# Mutating a minibinder against the thioesterase YigI

The target was the bacterial medium/long-chain acyl-CoA thioesterase YigI.

Target sequence: MSAFEPKDPDWEVRVRASYARQPFMEHLGAVLSHLAPGEADIAMAFRPELTQQHGFFHAGTTTSIADSAAGYAALTLYPQGTGVLTTEFKINLLNPGRGARLVARGRVLKPGRTLTVCRADVYGLSDGGETHVATGLFSMICLEGMAD

Starting binder sequence: GKAARMAELLSELASNIEAVERLTRELAENISAGRVGSENDRAENEIIIERIESRLKDIGLLLKAMKKVAAN

Here is the predicted structure of the unmutated complex.
């Protein structure tokens, strides 16, 4: 349950527009599958060209959707006319990236005027169940004068 | 002003419409090629449908914004 209140009454329009303009998420074939104040999920299908040498999702792909999910989760809480950038993250890859699809679930842990701390968890999904592929912490900064 | 804002909104609208057309063609190609049965085929097709749905939501929001600009 989200306890956060957005500062921008048009937060959903702004966040969705920013996501739609991001060429990298489009390149991955990823979709913004959930959006709420302080929450963003990004999903994508397995693609063989996005694998590493053993046939699992490459860690870079996994990390990319985790970072974007965390960033957009933070952006839902930022004032109009501002943007978001990642300044630091650490991610642990817990299991091989198995599944027909990946879902990254980005959640704000602590909002702030300048610094926002988020977690993101990535799951591989298949008919047989889900695998917790990664977990990480992401530090985001709010940039005044740099609208997303 | 109003003209510049409308032009910006129209550009975004056109981009989203192009994306829907491309995604629809990708889905049709998967169906035509018989890529419908495996777990991976199903996941890919479901994601394409979700991407189309997301773009249609964006288009709806853009149209609402355009109505506001046109109305003053």
């Amino acid at each position: 349950m989200s306890a956060f209140e957005p500062k921008d009454p048009d937060w959903e329009v702004r966040v969705r527009a920013s996501y739609a303009r991001q060429p990298f998420m489009e390149h991955l074939g990823a979709v913004l599958s959930h959006l709420a104040p302080g929450e963003a999920d990004i999903a994508m299908a397995f693609r063989p060209e996005l694998t590493q040498q053993h046939g699992f999702f490459h860690a870079g792909t996994t990390t990319s959707i985790a970072d974007s999910a965390a960033g957009y989760a933070a952006l839902t809480l930022y004032p109009q006319g501002t943007g978001v950038l990642t300044t630091e993250f650490k991610i642990n890859l817990l299991n091989p990236g198995r599944g027909a699809r990946l879902v990254a679930r980005g959640r704000v842990l602590k909002p702030g005027r300048t610094l926002t701390v988020c977690r993101a968890d990535v799951y591989g999904l298949s008919d047989g169940g889900e695998t917790h592929v990664a977990t990480g912490l992401f530090s985001m900064i709010c940039l005044e004068g740099m609208a997303d | 002003g109003k003209a510049a804002r409308m032009a910006e909104l129209l550009s975004e609208l056109a981009s989203n419409i192009e994306a829907v057309e491309r995604l629809t063609r990708e889905l049709a190609e998967n169906i035509s090629a018989g890529r419908v049965g495996s777990e991976n085929d199903r996941a890919e097709n479901e994601i394409i449908i979700e991407r189309i749905e997301s773009r249609l939501k964006d288009i709806g929001l853009l149209l609402k914004a355009m109505k506001k600009v046109a109305a003053n």

All structures and binding effects described here were computed rather than measured.

## Glutamate 50 to phenylalanine

Mutating binder glutamate 50 to phenylalanine gave a predicted loss against the starting design, which remained the parent. Glu50, on the binder's second helix, had rested against target Val31 and formed a salt bridge with target Arg101. The uncharged ring kept only the Val31 contact, and binder Ile47 also lost touch with Arg101. Charge pairing probably mattered more here than hydrophobic bulk.

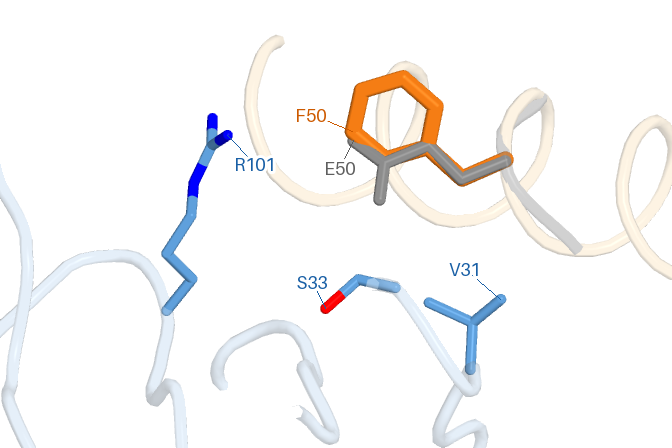
Binder glutamate 50 to phenylalanine, with the old side chain gray, the new one orange, and target Val31, Ser33 and Arg101 blue. Each close-up shows one of several predicted models, with close polar atoms joined by dashes; the discussion ignores those that don't recur across predictions.

## Alanine 43 to threonine and leucine 61 to phenylalanine

Enlarging these second-helix residues produced a predicted loss. Thr43 reached target Ala45 and Arg101 as well as alanine's partner, Ala100, while Phe61 added target Glu12 and Arg16 to leucine's contact with Val13. However, binder Lys57 lost its salt bridge to target Glu12. That may have outweighed the extra packing, although neither mutation could be blamed individually.

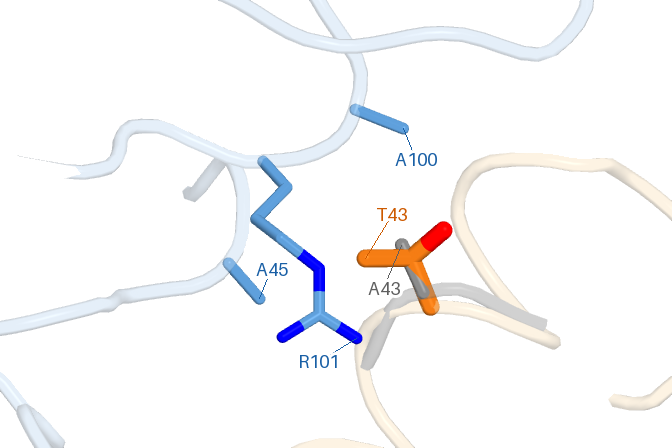
Binder alanine 43 to threonine, beside target Ala45, Ala100 and Arg101.

## Arginine 42 to methionine and serine 54 to glycine

A predicted loss followed these mutations in the second helix. Neutral Met42 gave up arginine's salt bridge to target Asp127 and found no lasting partner. Ser54 had only grazed target Arg16, Val31 and Leu32, whereas the Gly54 backbone hydrogen-bonded to Arg16, which also paired with binder Asp58. These additions perhaps failed to offset the missing bridge or glycine's tendency to destabilize helices.

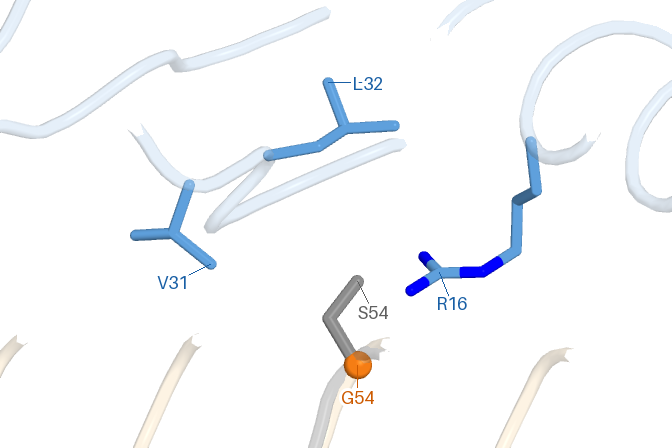
Binder serine 54 to glycine, near target Arg16, Val31 and Leu32.

## Alanine 43 to methionine and glutamate 50 to tyrosine

This trial resulted in a large predicted loss. Met43 kept the contact with target Ala100 and extended to Ser126, and binder Glu44 settled against target Ala45. Tyr50, like the earlier phenylalanine, retained target Val31 but surrendered the salt bridge to Arg101. Removing the acid was a plausible cause, with bulk at position 43 possibly adding to the cost.

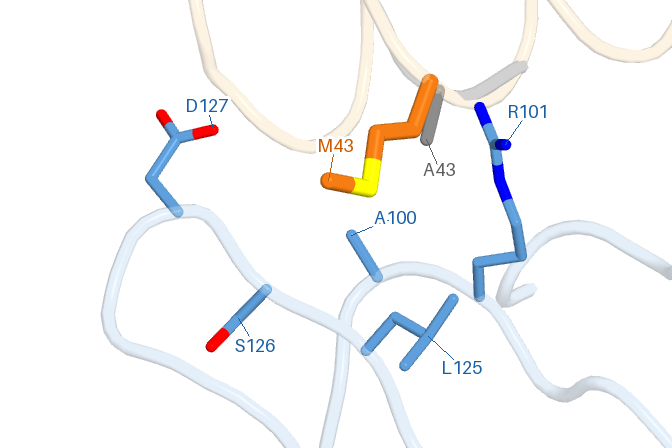
Binder alanine 43 to methionine, with nearby target residues including Ala100, Arg101 and Ser126.

## Arginine 22 to methionine and isoleucine 47 to valine

Together, these mutations brought a predicted loss. On the first helix, Arg22 had formed a salt bridge with target Glu26, but Met22 made no stable contact. On the second, Ile47 had covered target Ala43, Met44, Ala45 and Arg101, while the shorter valine reached only Met44 and Ala45. Either the missing charge or the reduced coverage of the target's strands could have been responsible.

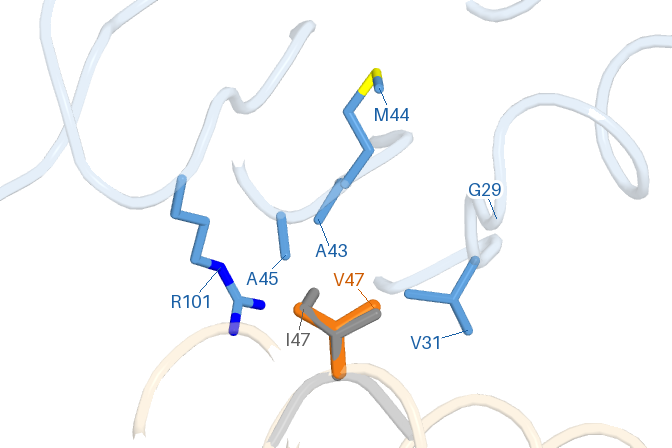
Binder isoleucine 47 to valine, among target residues including Ala43, Met44, Ala45 and Arg101.

## Lysine 68 to arginine

Changing binder lysine 68 to arginine left predicted binding essentially unchanged, and the parent was retained. Neither side chain, near the end of the second helix, engaged the target consistently, and the mutation preserved the positive charge.

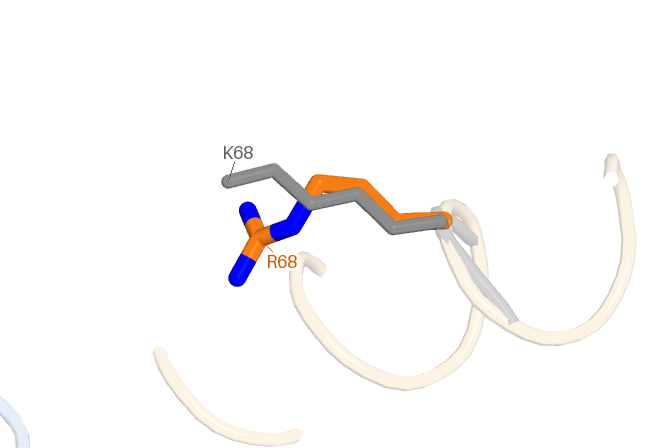
Binder lysine 68 to arginine, with no target residue close enough to draw.

## Alanine 43 to glycine and glutamate 44 to aspartate

Shortening these neighboring binder residues caused a large predicted loss. Without its methyl group, position 43 left target Ala100 and only brushed Ala45, as position 44 did with either acid. New packing of binder Asp58 against target Arg16, and binder Leu61 against target Glu12, did not compensate. Both replacements are poorer helix formers, so a less stable helix may have compounded the lost contact.

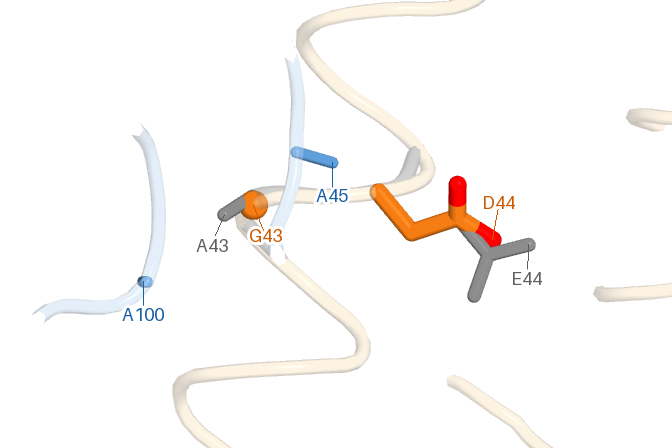
Binder alanine 43 to glycine and glutamate 44 to aspartate, beside target Ala45 and Ala100.

## Glutamate 44 to aspartate and arginine 51 to methionine

The predicted loss from this pair was large. Met51 preserved arginine's packing against target Gly29 and Val31 but could not replace its salt bridge to Glu26. Asp44, like glutamate, scarcely met target Ala45. Elsewhere, binder Ile47 and Lys57 lost their respective interactions with target Arg101 and Glu12, while binder Asp58 and Leu61 gained packing against target Arg16 and Glu12. The charge of Arg51 was probably valuable, but Asp44 had also featured in the preceding large loss.

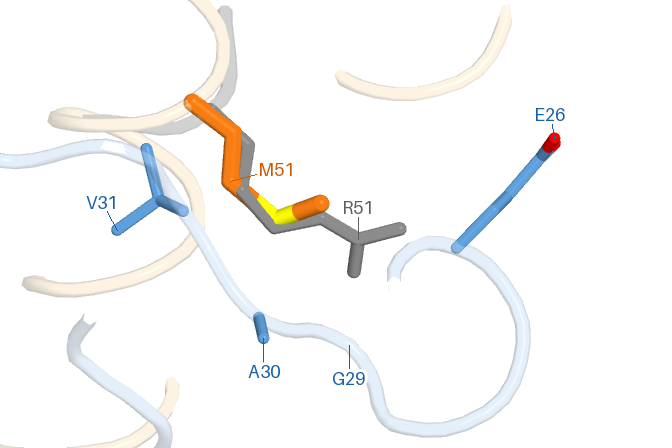
Binder arginine 51 to methionine, near target Glu26, Gly29, Ala30 and Val31.

## Isoleucine 47 to leucine and lysine 57 to glutamate

These second-helix mutations led to a predicted loss. The differently branched Leu47 still covered target Ala43, Met44 and Ala45 but traded Arg101 for Val31, which binder Glu50 no longer contacted. Lys57 had paired with target Glu12 while lying against the positive Arg16. Glu57 instead paired with Arg16 while lying near the negative Glu12, apparently exchanging one repulsion for another.

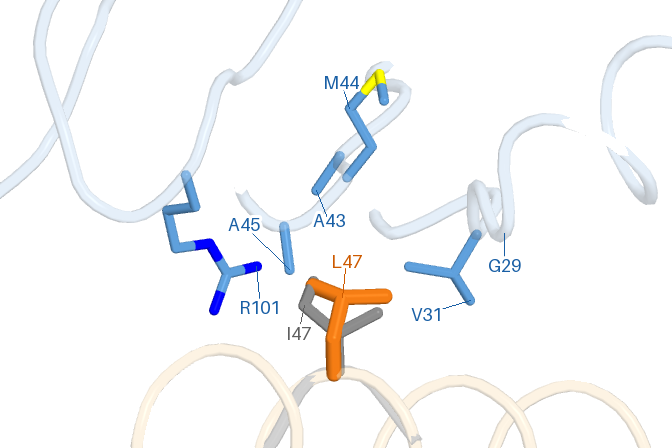
Binder isoleucine 47 to leucine, among target residues including Val31, Ala43, Met44, Ala45 and Arg101.

## Glutamate 12 to tryptophan

Mutating binder glutamate 12 to tryptophan gave a predicted gain, and this design became the parent. The first-helix glutamate had formed a salt bridge with target Arg21, whereas tryptophan lay against both Arg21 and Ala17. Its broad ring plausibly suited the alanine methyl group and the long arginine side chain. Binder Asp58 also gained packing and a salt bridge with target Arg16, and binder Leu61 reached target Glu12, so some benefit may have been indirect.

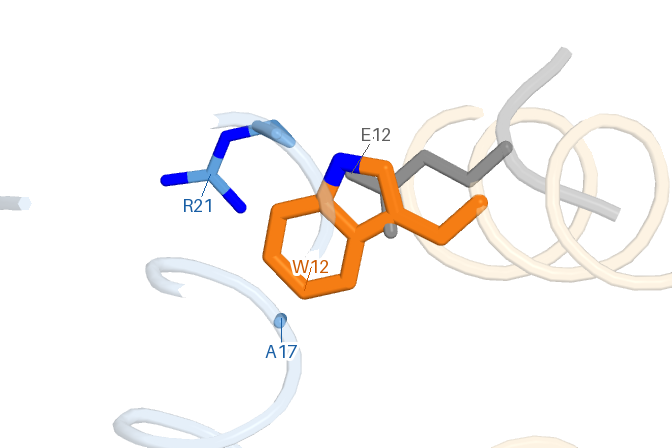
Binder glutamate 12 to tryptophan, beside target Ala17 and Arg21.

## Glutamate 50 to aspartate and leucine 61 to isoleucine

Against the new parent, this trial showed a predicted loss. Asp50 still touched target Val31 but no longer bridged to Arg101, suggesting that reach mattered as well as charge. Binder Glu46 paired with that arginine instead. Ile61 kept target Val13 but released Glu12. In addition, binder Trp12 came away from target Ala17 and Arg21, and binder Asp58 lost its bridge to target Arg16.

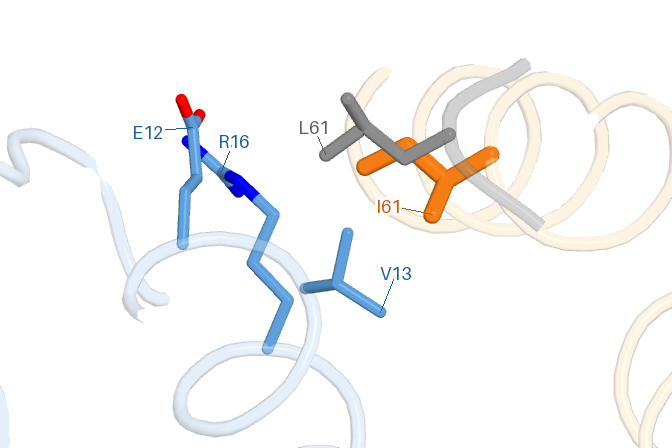
Binder leucine 61 to isoleucine, near target Glu12, Val13 and Arg16.

## Leucine 61 to isoleucine

On its own, binder leucine 61 to isoleucine yielded a predicted loss. The side chain again held target Val13 without reaching Glu12. Binder Trp12 lost contact with target Arg21, and a salt bridge present in this parent between binder Lys68 and target Asp10 disappeared. Isoleucine branches closer to the backbone, which may have fitted less well against the target helix.

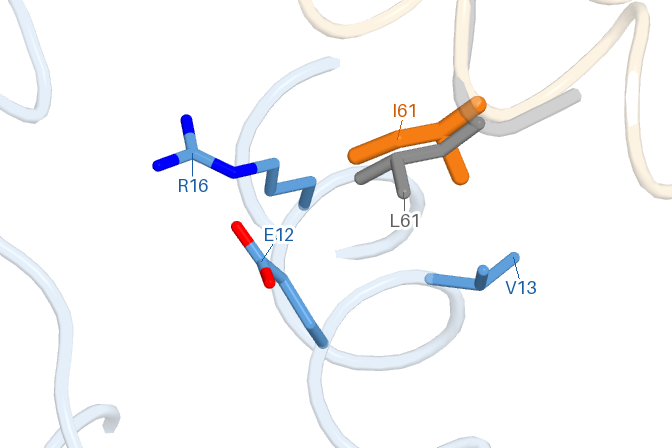
Binder leucine 61 to isoleucine, shown with target Glu12, Val13 and Arg16.

## Glutamate 44 to arginine and leucine 62 to tyrosine

A predicted gain came from these second-helix mutations, and both joined Trp12 in the parent. Leu62 had hardly reached target Val13, but Tyr62 packed against Val13 and Ala17. Arg44 remained peripheral, skimming target Phe46 as well as glutamate's neighbor, Ala45. Binder Arg55 also gained contact with target Ala20. Fuller coverage of the target helix by the aromatic ring was a reasonable explanation, but neither mutation was tested alone.

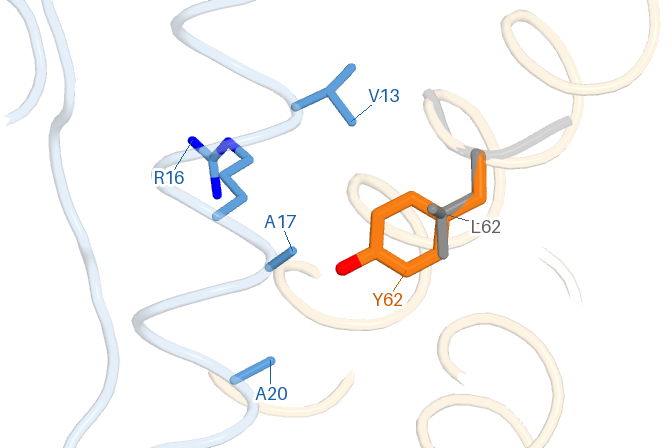
Binder leucine 62 to tyrosine, beside target Val13, Arg16, Ala17 and Ala20.

## Alanine 3 to glutamate

Binder alanine 3 to glutamate made no appreciable difference to predicted binding and was not kept. At the start of the first helix, neither residue held a contact with the target, so the added charge presumably had little to act on.

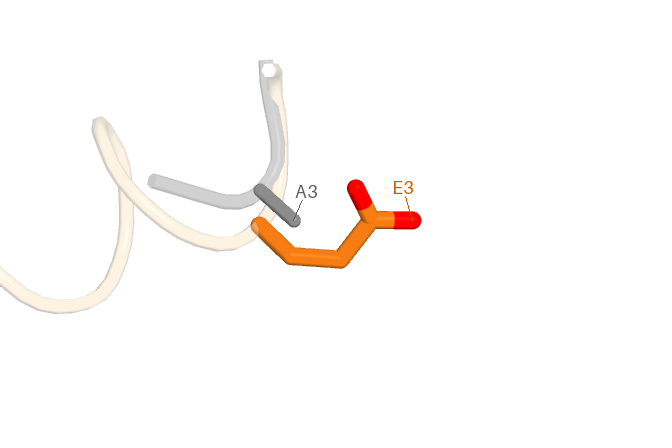
Binder alanine 3 to glutamate, with no target residue near enough to show.

## Lysine 68 to arginine in the updated parent

Repeated in this background, the mutation was predicted to be neutral and was not adopted. Arg68 formed a salt bridge with target Asp10, whereas Lys68 had no persistent partner in this parent. A bridge near the end of a helix may contribute little when water competes for both charges.

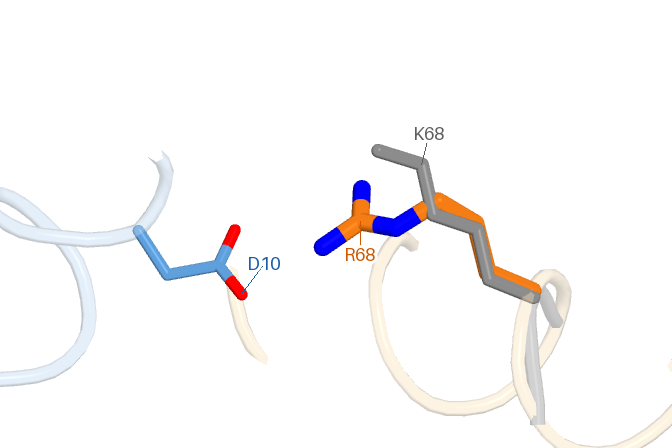
Binder lysine 68 to arginine, beside target Asp10.

## Alanine 3 to glutamate and lysine 68 to arginine

Combining these mutations produced neither a predicted gain nor a loss, and the parent stood. Binder position 3 remained free of the target, while Arg68 again made the bridge to target Asp10 that lysine lacked. The result agreed with those of the separate trials.

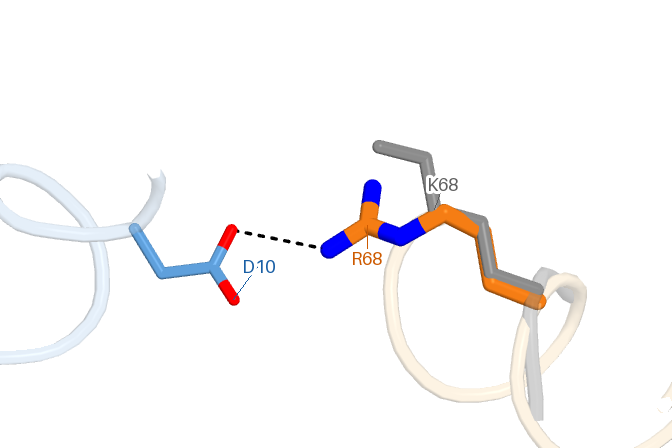
Binder lysine 68 to arginine, shown with target Asp10.

## Glutamate 29 to serine and lysine 68 to arginine

Predicted binding stayed about level with this pair, which was not carried forward. Position 29, on the binder's first helix, had no regular target partner before or after. Arg68 again bridged to target Asp10, while binder Trp12 and Arg55 lost packing against target Arg21 and Ala20, respectively. The contacts alone did not explain the unchanged outcome.

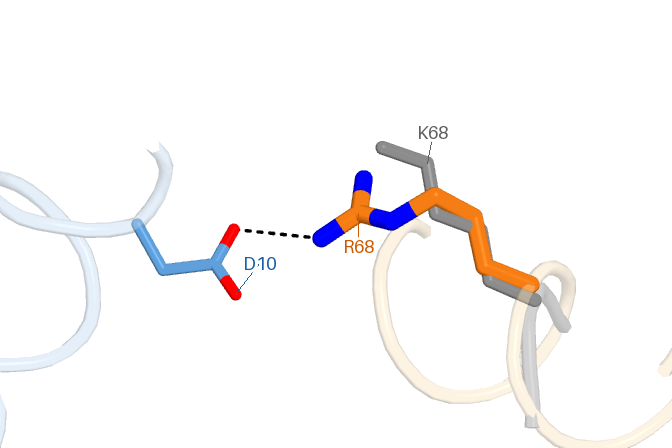
Binder lysine 68 to arginine, near target Asp10.

## The resulting design and what the predictions favor

The best design combined glutamate 12 to tryptophan, glutamate 44 to arginine and leucine 62 to tyrosine. It showed a large predicted gain over the start, and its interface was modelled with confidence.

Final binder sequence: GKAARMAELLSWLASNIEAVERLTRELAENISAGRVGSENDRARNEIIIERIESRLKDIGLYLKAMKKVAAN

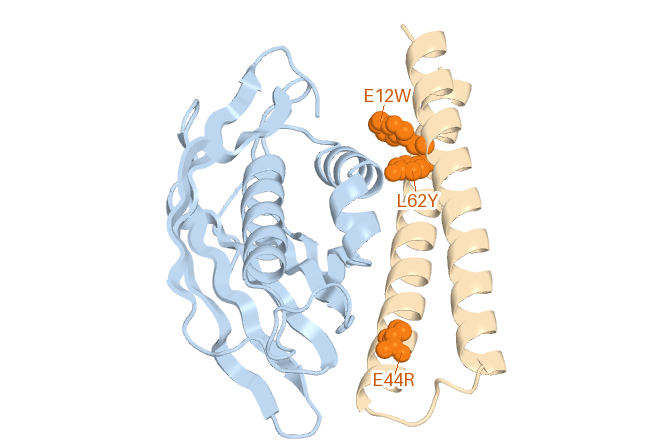
The whole final complex, with the target pale blue, the binder pale orange and side chains that differ from the start as orange spheres.

The predictions favored a binder whose second helix carried most of the interface. Against the target's strands, they preferred a small alanine at position 43 facing target Ala100, isoleucine at 47 covering target Ala43 to Ala45, and glutamate at 50 reaching target Arg101. They also favored keeping binder Arg22 and Arg51 beside target Glu26, and binder Arg42 beside target Asp127, although most of these preferences rested on paired mutations.

Along the target helix bearing Val13, Ala17 and Arg21, the predictions favored aromatic packing from binder Trp12 and probably Tyr62, which arrived together with Arg44. Leucine was preferred at binder position 61, while binder Lys57 and Asp58 complemented target Glu12 and Arg16.

The changes to avoid, on this computed evidence, were aromatic or shorter side chains at binder position 50, isoleucine at 61, removal of the arginines facing target acids, and probably new glycines or aspartates within the second helix. Mutations at positions 3, 29 and 68 offered no predicted gain, even when they added a salt bridge.